# Shaping a nanobody against an archaeal dehydratase-like protein

The target is a FAS1-like dehydratase domain-containing protein from Candidatus Lokiarchaeota, possibly just one domain of it: MEPEEVKKNADFLVKNLAGKEVQGSATVNVRYKTLVGFAKVYGITDPKYVGPEEEGIIACHAFANNFTIKALYKLLLGMKLIQDGIERPFMLNVGKLLHGGQKYDWEGCVDVKPGDKLKIFAKWGKVWVVEKNMVLFAELFVSVKNQNSELVCKPTVIVAVRPGGY

The starting nanobody: QVQLQESGGGLVQAGGSLRLSCAASGTIDNISEMGWYRQAPGKEREFVAAINYFGFTDYADSVKGRFTISRDNAKNTVYLQMNSLKPEDTAVYYCAVIRLGFGRGELFEYWGQGTQVTVSS

Modelled complex:
Amino acid sequence: MEPEEVKKNADFLVKNLAGKEVQGSATVNVRYKTLVGFAKVYGITDPKYVGPEEEGIIACHAFANNFTIKALYKLLLGMKLIQDGIERPFMLNVGKLLHGGQKYDWEGCVDVKPGDKLKIFAKWGKVWVVEKNMVLFAELFVSVKNQNSELVCKPTVIVAVRPGGY
Amino acid sequence: QVQLQESGGGLVQAGGSLRLSCAASGTIDNISEMGWYRQAPGKEREFVAAINYFGFTDYADSVKGRFTISRDNAKNTVYLQMNSLKPEDTAVYYCAVIRLGFGRGELFEYWGQGTQVTVSS
Repeated sequence: MEPEEVKKNADFLVKNLAGKEVQGSATVNVRYKTLVGFAKVYGITDPKYVGPEEEGIIACHAFANNFTIKALYKLLLGMKLIQDGIERPFMLNVGKLLHGGQKYDWEGCVDVKPGDKLKIFAKWGKVWVVEKNMVLFAELFVSVKNQNSELVCKPTVIVAVRPGGY
Repeated sequence: QVQLQESGGGLVQAGGSLRLSCAASGTIDNISEMGWYRQAPGKEREFVAAINYFGFTDYADSVKGRFTISRDNAKNTVYLQMNSLKPEDTAVYYCAVIRLGFGRGELFEYWGQGTQVTVSS
């Protein structure tokens, strides 16, 4: 991709993404064995997180790493944009996608339990480019709701895309 | 701090194969990408291949179809399988690791010491 095209795409994205919703949603089905297996990898022994299925358990907070990241990238890989009247994918080359990390906000959120069906929605926050290397950075504000439309987690994710990937 | 240990270089005849390895240690949580660059005598360092955290790959045009990058996340190790080697592939091959700084969007690059690959005619 030519430097002129990279610059054009960067300027468009910086100007037009912030505040927009990512179209669609992703779904994650929460299974008992997945929750317990995940908690045990973290060395958790509290029956609240690793007890028998019939006694009820909840997800440890670290489980959010599993559902947030997988679902968010599904949304981004399928995302389309209108640039100069032409539909294009957001992600031109997924090999140039970088993960920057995430933070979780649990305020006002209910616990995740086995059998839950989680829906994941995302909205763009700040979008910027580092002109030295033309790497595009973006915040994504994520909302995760259970089958009863109750919030279970509010992640904030940082992603980056190298030139040629946007 | 990330430390990189490369191995697998050497001398090989044209048409042969080599497998490079690079193990990362130190502060290795959130490694976003691992990859390979090379530098021939008198030339600038050039991109060869990269693989990101999710297993998606990127290749220089000159190596597509001949080289394959892979990673073992449990060992924090990246591999470069180099097949159908040509004299033009002769270079010092450098391992590179990229981490992103959370919250600030900073990009941190770490480089290995390099390993020599020599392809004889």

The site centres on a target loop running from L97 to Q102. Helices bearing Y73, V94 and K96 flank it, as do strands bearing W128, F137 and I158. Numbering is sequential along each chain and follows no antibody scheme.

Every structure and change in binding here is computed, not measured. At each step, a script makes substitutions in the running best.

## CDR1 and CDR2 along the target's loop

Problem: What would you expect D58A, in CDR2, to do to binding?

Solution: Weaken it, the prediction says. The binder's D58 forms a salt bridge with the target's K96. Alanine has no charge to offer, and the variant has no dependable pose, which suggests this pairing helps anchor the nanobody. D58 stays.

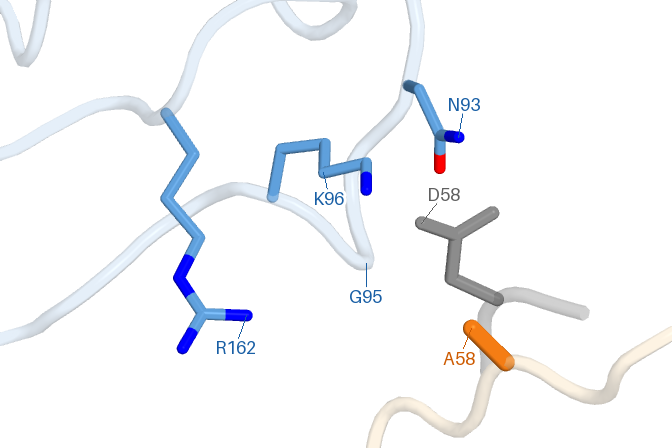
Binder substitution D58A near target N93, G95, K96 and R162, with the old side chain gray, the new one orange and the target blue. Throughout, dashed lines are the polar contacts of just the one model drawn; a bond that most other predictions lack is treated as absent in the text.

Problem: With S32P in CDR1 and R104Q in CDR3, does the binder become less sticky?

Solution: No, it is predicted to be about equally sticky. S32 rests on the target's L98 and hydrogen-bonds to the backbone of H99. Proline gives up that bond but lies against both residues, perhaps an even trade. Binder position 104 only grazes the target's W128 either way. Neither substitution is kept.

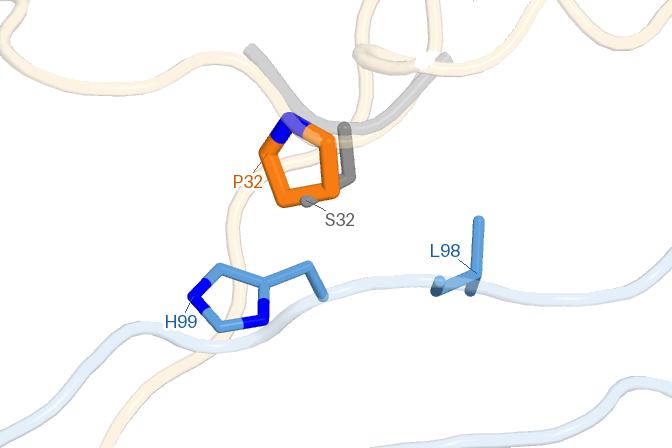
S32P beside target L98 and H99.

Problem: Is T57M, in CDR2, a gain, a loss or neutral?

Solution: Neutral, as modelled. Threonine and methionine both merely brush the target's G95, so the longer side chain seems to find nothing to grip. T57 stays.

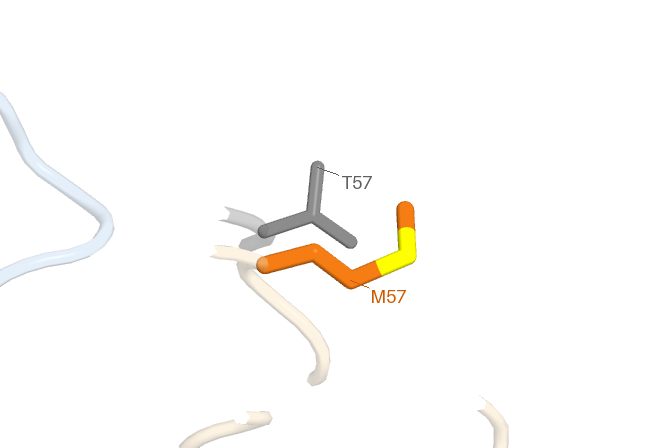
T57M, with no target residue close enough to draw.

Problem: Would N52F, in CDR2, bind any differently from the running best?

Solution: Yes, far more weakly by prediction. N52 hydrogen-bonds to the target's backbone at V94 and L97. A phenyl ring cannot make those bonds and may be too bulky for the spot. No convincing pose emerges, and the starting design remains the running best.

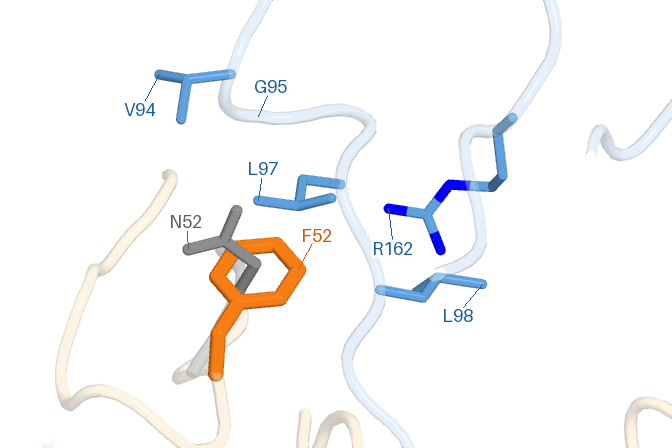
N52F among target V94, G95, L97, L98 and R162.

## The loops on either side of the target's H99

Problem: How is binding affected by F54W in CDR2, with I98V and F102Q in CDR3?

Solution: Positively, in the model. F54 lies against the target's I69, Y73 and H99, while the larger tryptophan covers I69, L97, L98 and H99. Binder position 98 stays marginal, its light touch moving from the target's L98 to R162.

The binder's F102 sits on target residues G101 to K103 and I158, whereas glutamine finds no consistent partner here. The tryptophan's spread over the loop may outweigh that loss, but no substitution is tested alone. All three enter the running best.

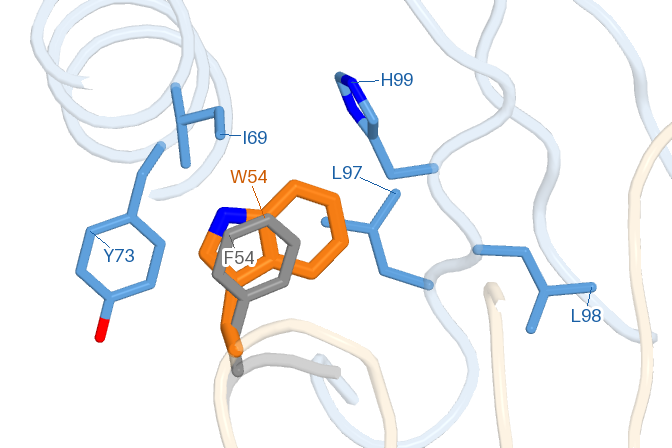
F54W with target I69, Y73, L97, L98 and H99.

Problem: What should S32R, Y53F and L100N, one in each CDR, do to binding strength?

Solution: They are expected to weaken it greatly. The binder's L100 nestles against the target's L98, H99, G100, F137 and A160. Asparagine keeps G100 and bonds to the H99 backbone, but leaves the hydrophobic partners behind. R32 touches H99 while losing serine's bond and its contact with L98.

F53 actually gains contact, reaching the target's L97 to H99 where tyrosine only skims I69. Lost hydrophobic burial at position 100 is a plausible cost, though not an isolated one. The set is dropped.

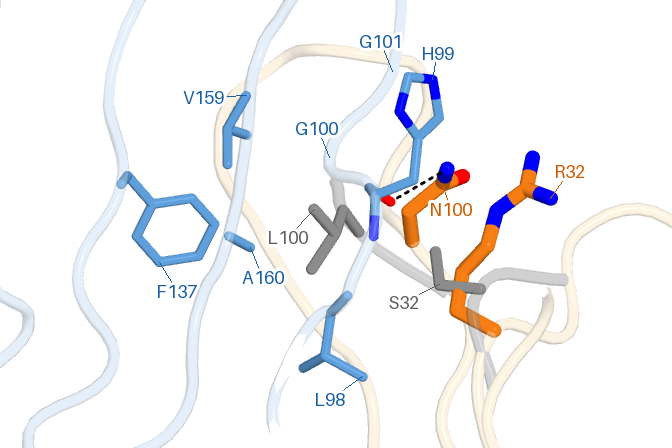
L100N and S32R near target L98 to G101, F137, V159 and A160.

Problem: Do Y53D, F56Y and D58H, all in CDR2, make the binder less sticky?

Solution: Yes, less sticky in the prediction. D53 gains a hydrogen bond to the target's H99, but Y56 holds only V94 where phenylalanine also reaches Y73. H58 touches G95 and forfeits the K96 salt bridge, and the binder's N52 loses its bond to V94. The missing charge echoes D58A and may explain part of the decline. None is kept.

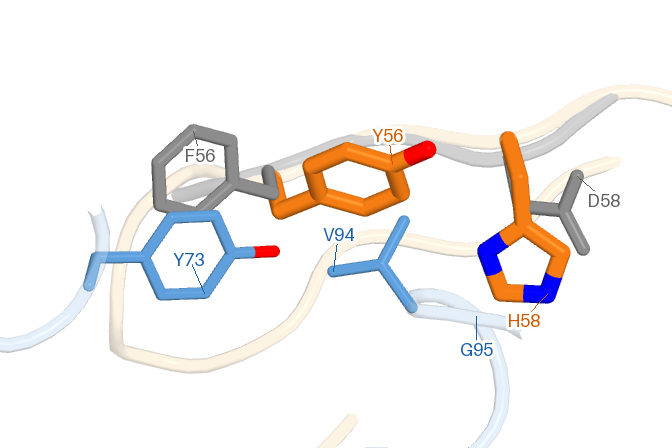
D58H and F56Y near target Y73, V94 and G95, with the old binder laid onto the new pose.

Problem: Would you label S32A in CDR1 plus G105A in CDR3 a gain, a loss or neutral?

Solution: A predicted gain. Glycine 105 hovers at the edge of the target's W128, V130 and F137, while alanine's methyl settles onto W128, F137 and I158. A32 trades serine's hydrogen bond for snug contact with the target's L98 and H99.

Other contacts shift too, with the binder's N30 reaching the target's G100 and L100 exchanging L98 for V159. Filling a small hydrophobic gap at 105 is a reasonable explanation, but the credit belongs to the pair. Both carry forward.

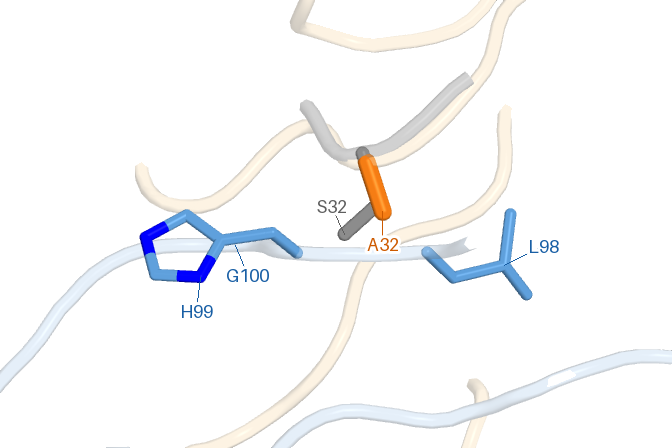
S32A next to target L98, H99 and G100.

## From the helices across to the strands

Problem: Would N52E and Y53W in CDR2, with Q102G in CDR3, change binding relative to the running best?

Solution: Yes, it is computed to be much weaker. By now the binder's Q102 hydrogen-bonds to the target's backbone at G101 and I158, and Y53 leans on I69 and H99. Glycine removes the glutamine's amide, tryptophan adds bulk, and glutamate is poorly suited to inherit N52's backbone bonds. With no reliable pose, these costs cannot be separated. The running best stands.

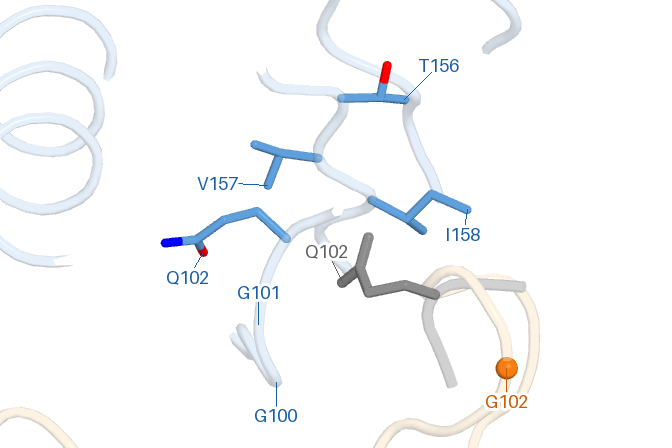
Q102G near target G100 to Q102 and T156 to I158, with the variant laid onto the earlier design's pose.

Problem: How does binding respond to F56V and D58S in CDR2, with L100I in CDR3?

Solution: Very negatively, by prediction. Beforehand, F56 covers the target's Y73 and V94, D58 pairs with K96, and L100 meets F137, I158 and V159. Valine shortens the first side chain, serine neutralises the second and isoleucine reshapes the third. The variant cannot be placed with confidence, so the blame is uncertain. It is discarded.

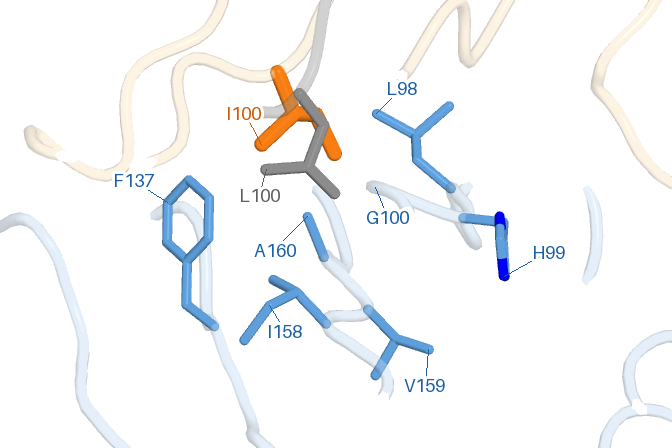
L100I amid target L98 to G100, F137 and I158 to A160.

Problem: What do you expect from A32Y in CDR1, with V98F and A105F in CDR3?

Solution: Probably much weaker binding, the model says, and it offers no trustworthy pose. A32 already fits against the target's L98 and H99, and A105 against W128, F137 and I158, while V98 just skims R162. Aromatic rings may overfill spaces that suit small side chains. All three are set aside.

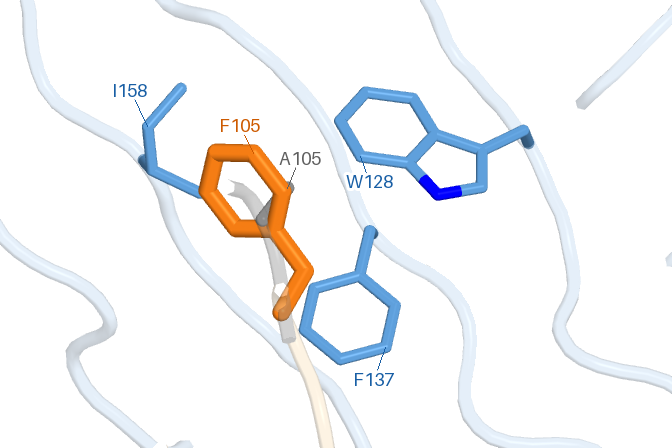
A105F facing target W128, F137 and I158.

Problem: With N30S, F56L and V98I, one per CDR, is the binder less sticky?

Solution: Yes, it is predicted to be far less sticky. N30 touches the target's G100, F56 spans Y73 and V94, and V98 scarcely meets R162. The variant's pose is unresolved, so contacts cannot settle the cause. Isoleucine 98 only restores the starting residue, making the shortened side chain at 30 or the lost ring at 56 likelier suspects. Nothing carries forward.

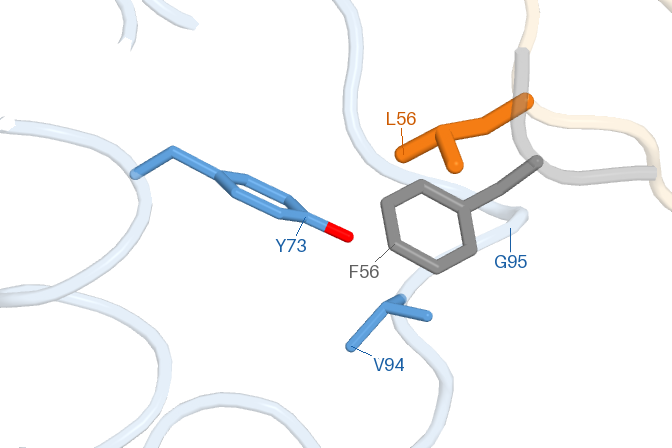
F56L beside target Y73, V94 and G95.

Problem: Gain, loss or neutral: E33F, N52W and Q102L, again one per CDR?

Solution: A large predicted loss, with no credible pose. E33 lies on the target's L98 and forms a salt bridge with R162, while the binder's N52 and Q102 bond to the target's backbone. Hydrophobic replacements cannot supply these polar links, which probably accounts for the drop. The running best is unchanged.

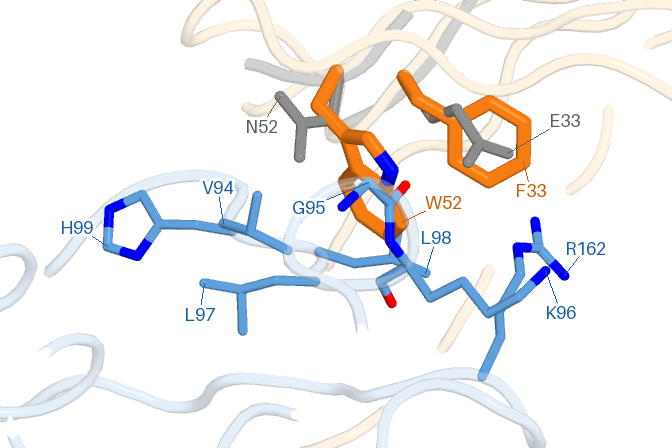
N52W and E33F near target V94 to H99 and R162, with the variant laid onto the earlier design's pose.

## Around the target's H99 and F137

Problem: Would Y53S, in CDR2, bind any differently from the running best?

Solution: Yes, far more strongly in the model. Tyrosine rests on the target's I69 and H99, whereas serine hydrogen-bonds to the H99 backbone. Next door, the binder's W54 leaves I69, reaches L77 and gains its own hydrogen bond to H99.

A small hydroxyl side chain seems to satisfy the backbone while letting the tryptophan reseat itself. This substitution is made alone, so it earns the credit, and it joins the running best.

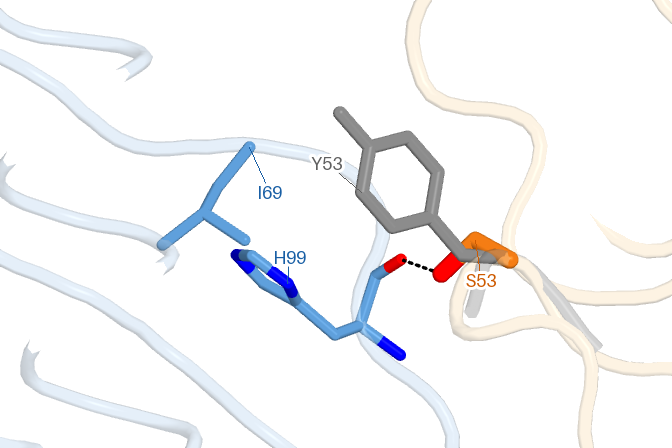
Y53S with target I69 and H99.

Problem: How is binding affected by L100F and L107P, both in CDR3?

Solution: Negatively, and by a wide computed margin. F100 keeps the target's L98 and F137 but swaps V159 for G100. L107 covers the target's L98, V135 and F137, while proline only brushes F137. The binder's S53 also loses its backbone bond, hinting that the disturbance spreads beyond CDR3. Both leucines stay.

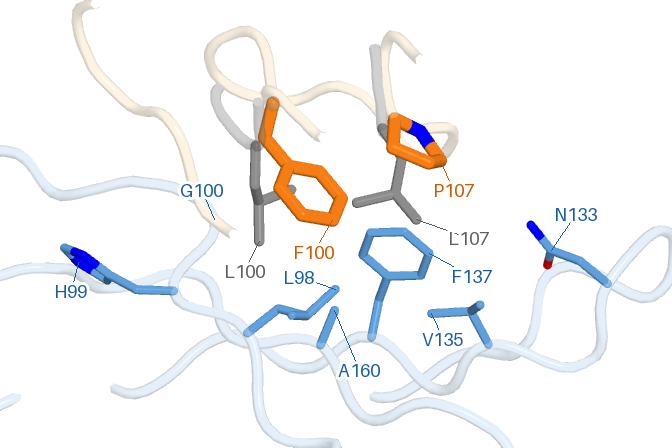
L100F and L107P near target L98 to G100, N133, V135, F137 and A160.

Problem: What would S53H in CDR2, with L100V and Q102Y in CDR3, do to binding strength?

Solution: Weaken it sharply, according to the prediction. H53 loses serine's bond to the target's H99 and finds no lasting contact. V100 keeps L98 and F137 and picks up H99, G100 and A160, but lets go of V159. Y102 retains glutamine's packing partners while exchanging its G101 and I158 backbone bonds for one to T156. Lost hydrogen bonds may outweigh the added contact, and the variant is dropped.

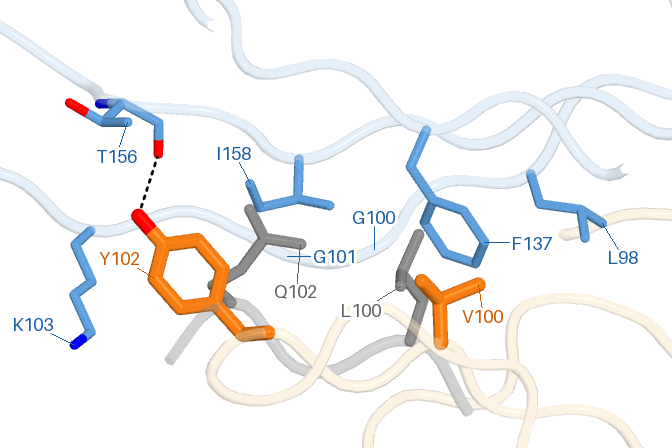
Q102Y and L100V among target L98, G100, G101, K103, F137, T156 and I158.

## What this target wants

The best design overall carries S32A, Y53S, F54W, I98V, F102Q and G105A. It is predicted to bind far better than the start, with a confidently modelled interface: QVQLQESGGGLVQAGGSLRLSCAASGTIDNIAEMGWYRQAPGKEREFVAAINSWGFTDYADSVKGRFTISRDNAKNTVYLQMNSLKPEDTAVYYCAVVRLGQGRAELFEYWGQGTQVTVSS

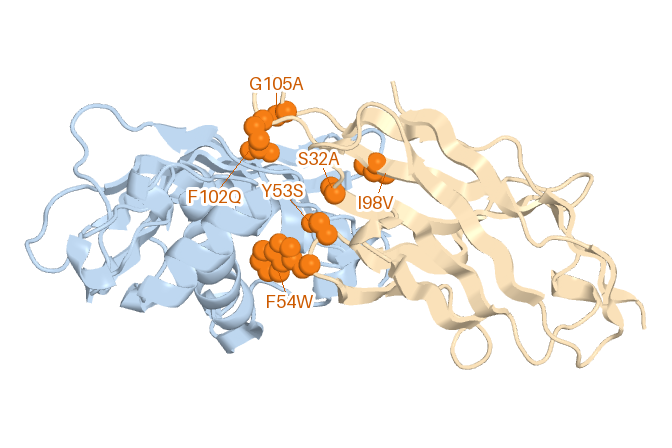
The final complex, with the target pale blue, the binder pale orange and side chains that differ from the start as orange spheres.

The predictions favor compact polar side chains along the target's exposed backbone: binder N52 for V94 and L97, and S53 for H99. The binder's Q102 plays a similar role at G101 and I158. Acids at binder positions 58 and 33 pair with the target's K96 and R162.

Around these polar links, the models favor well-fitted hydrophobic contact. Aromatic W54 and F56 cover the target's Y73 and L77, leucines at 100 and 107 meet its L98 and F137, and alanines fill the close spaces at 32 and 105.

The predictions argue most directly against removing the charge at 58 or putting bulky rings at 52 or 53. Large residues at 32 and 105, and replacements for E33, F56 or the two leucines, also fare poorly, though only as parts of combined substitutions.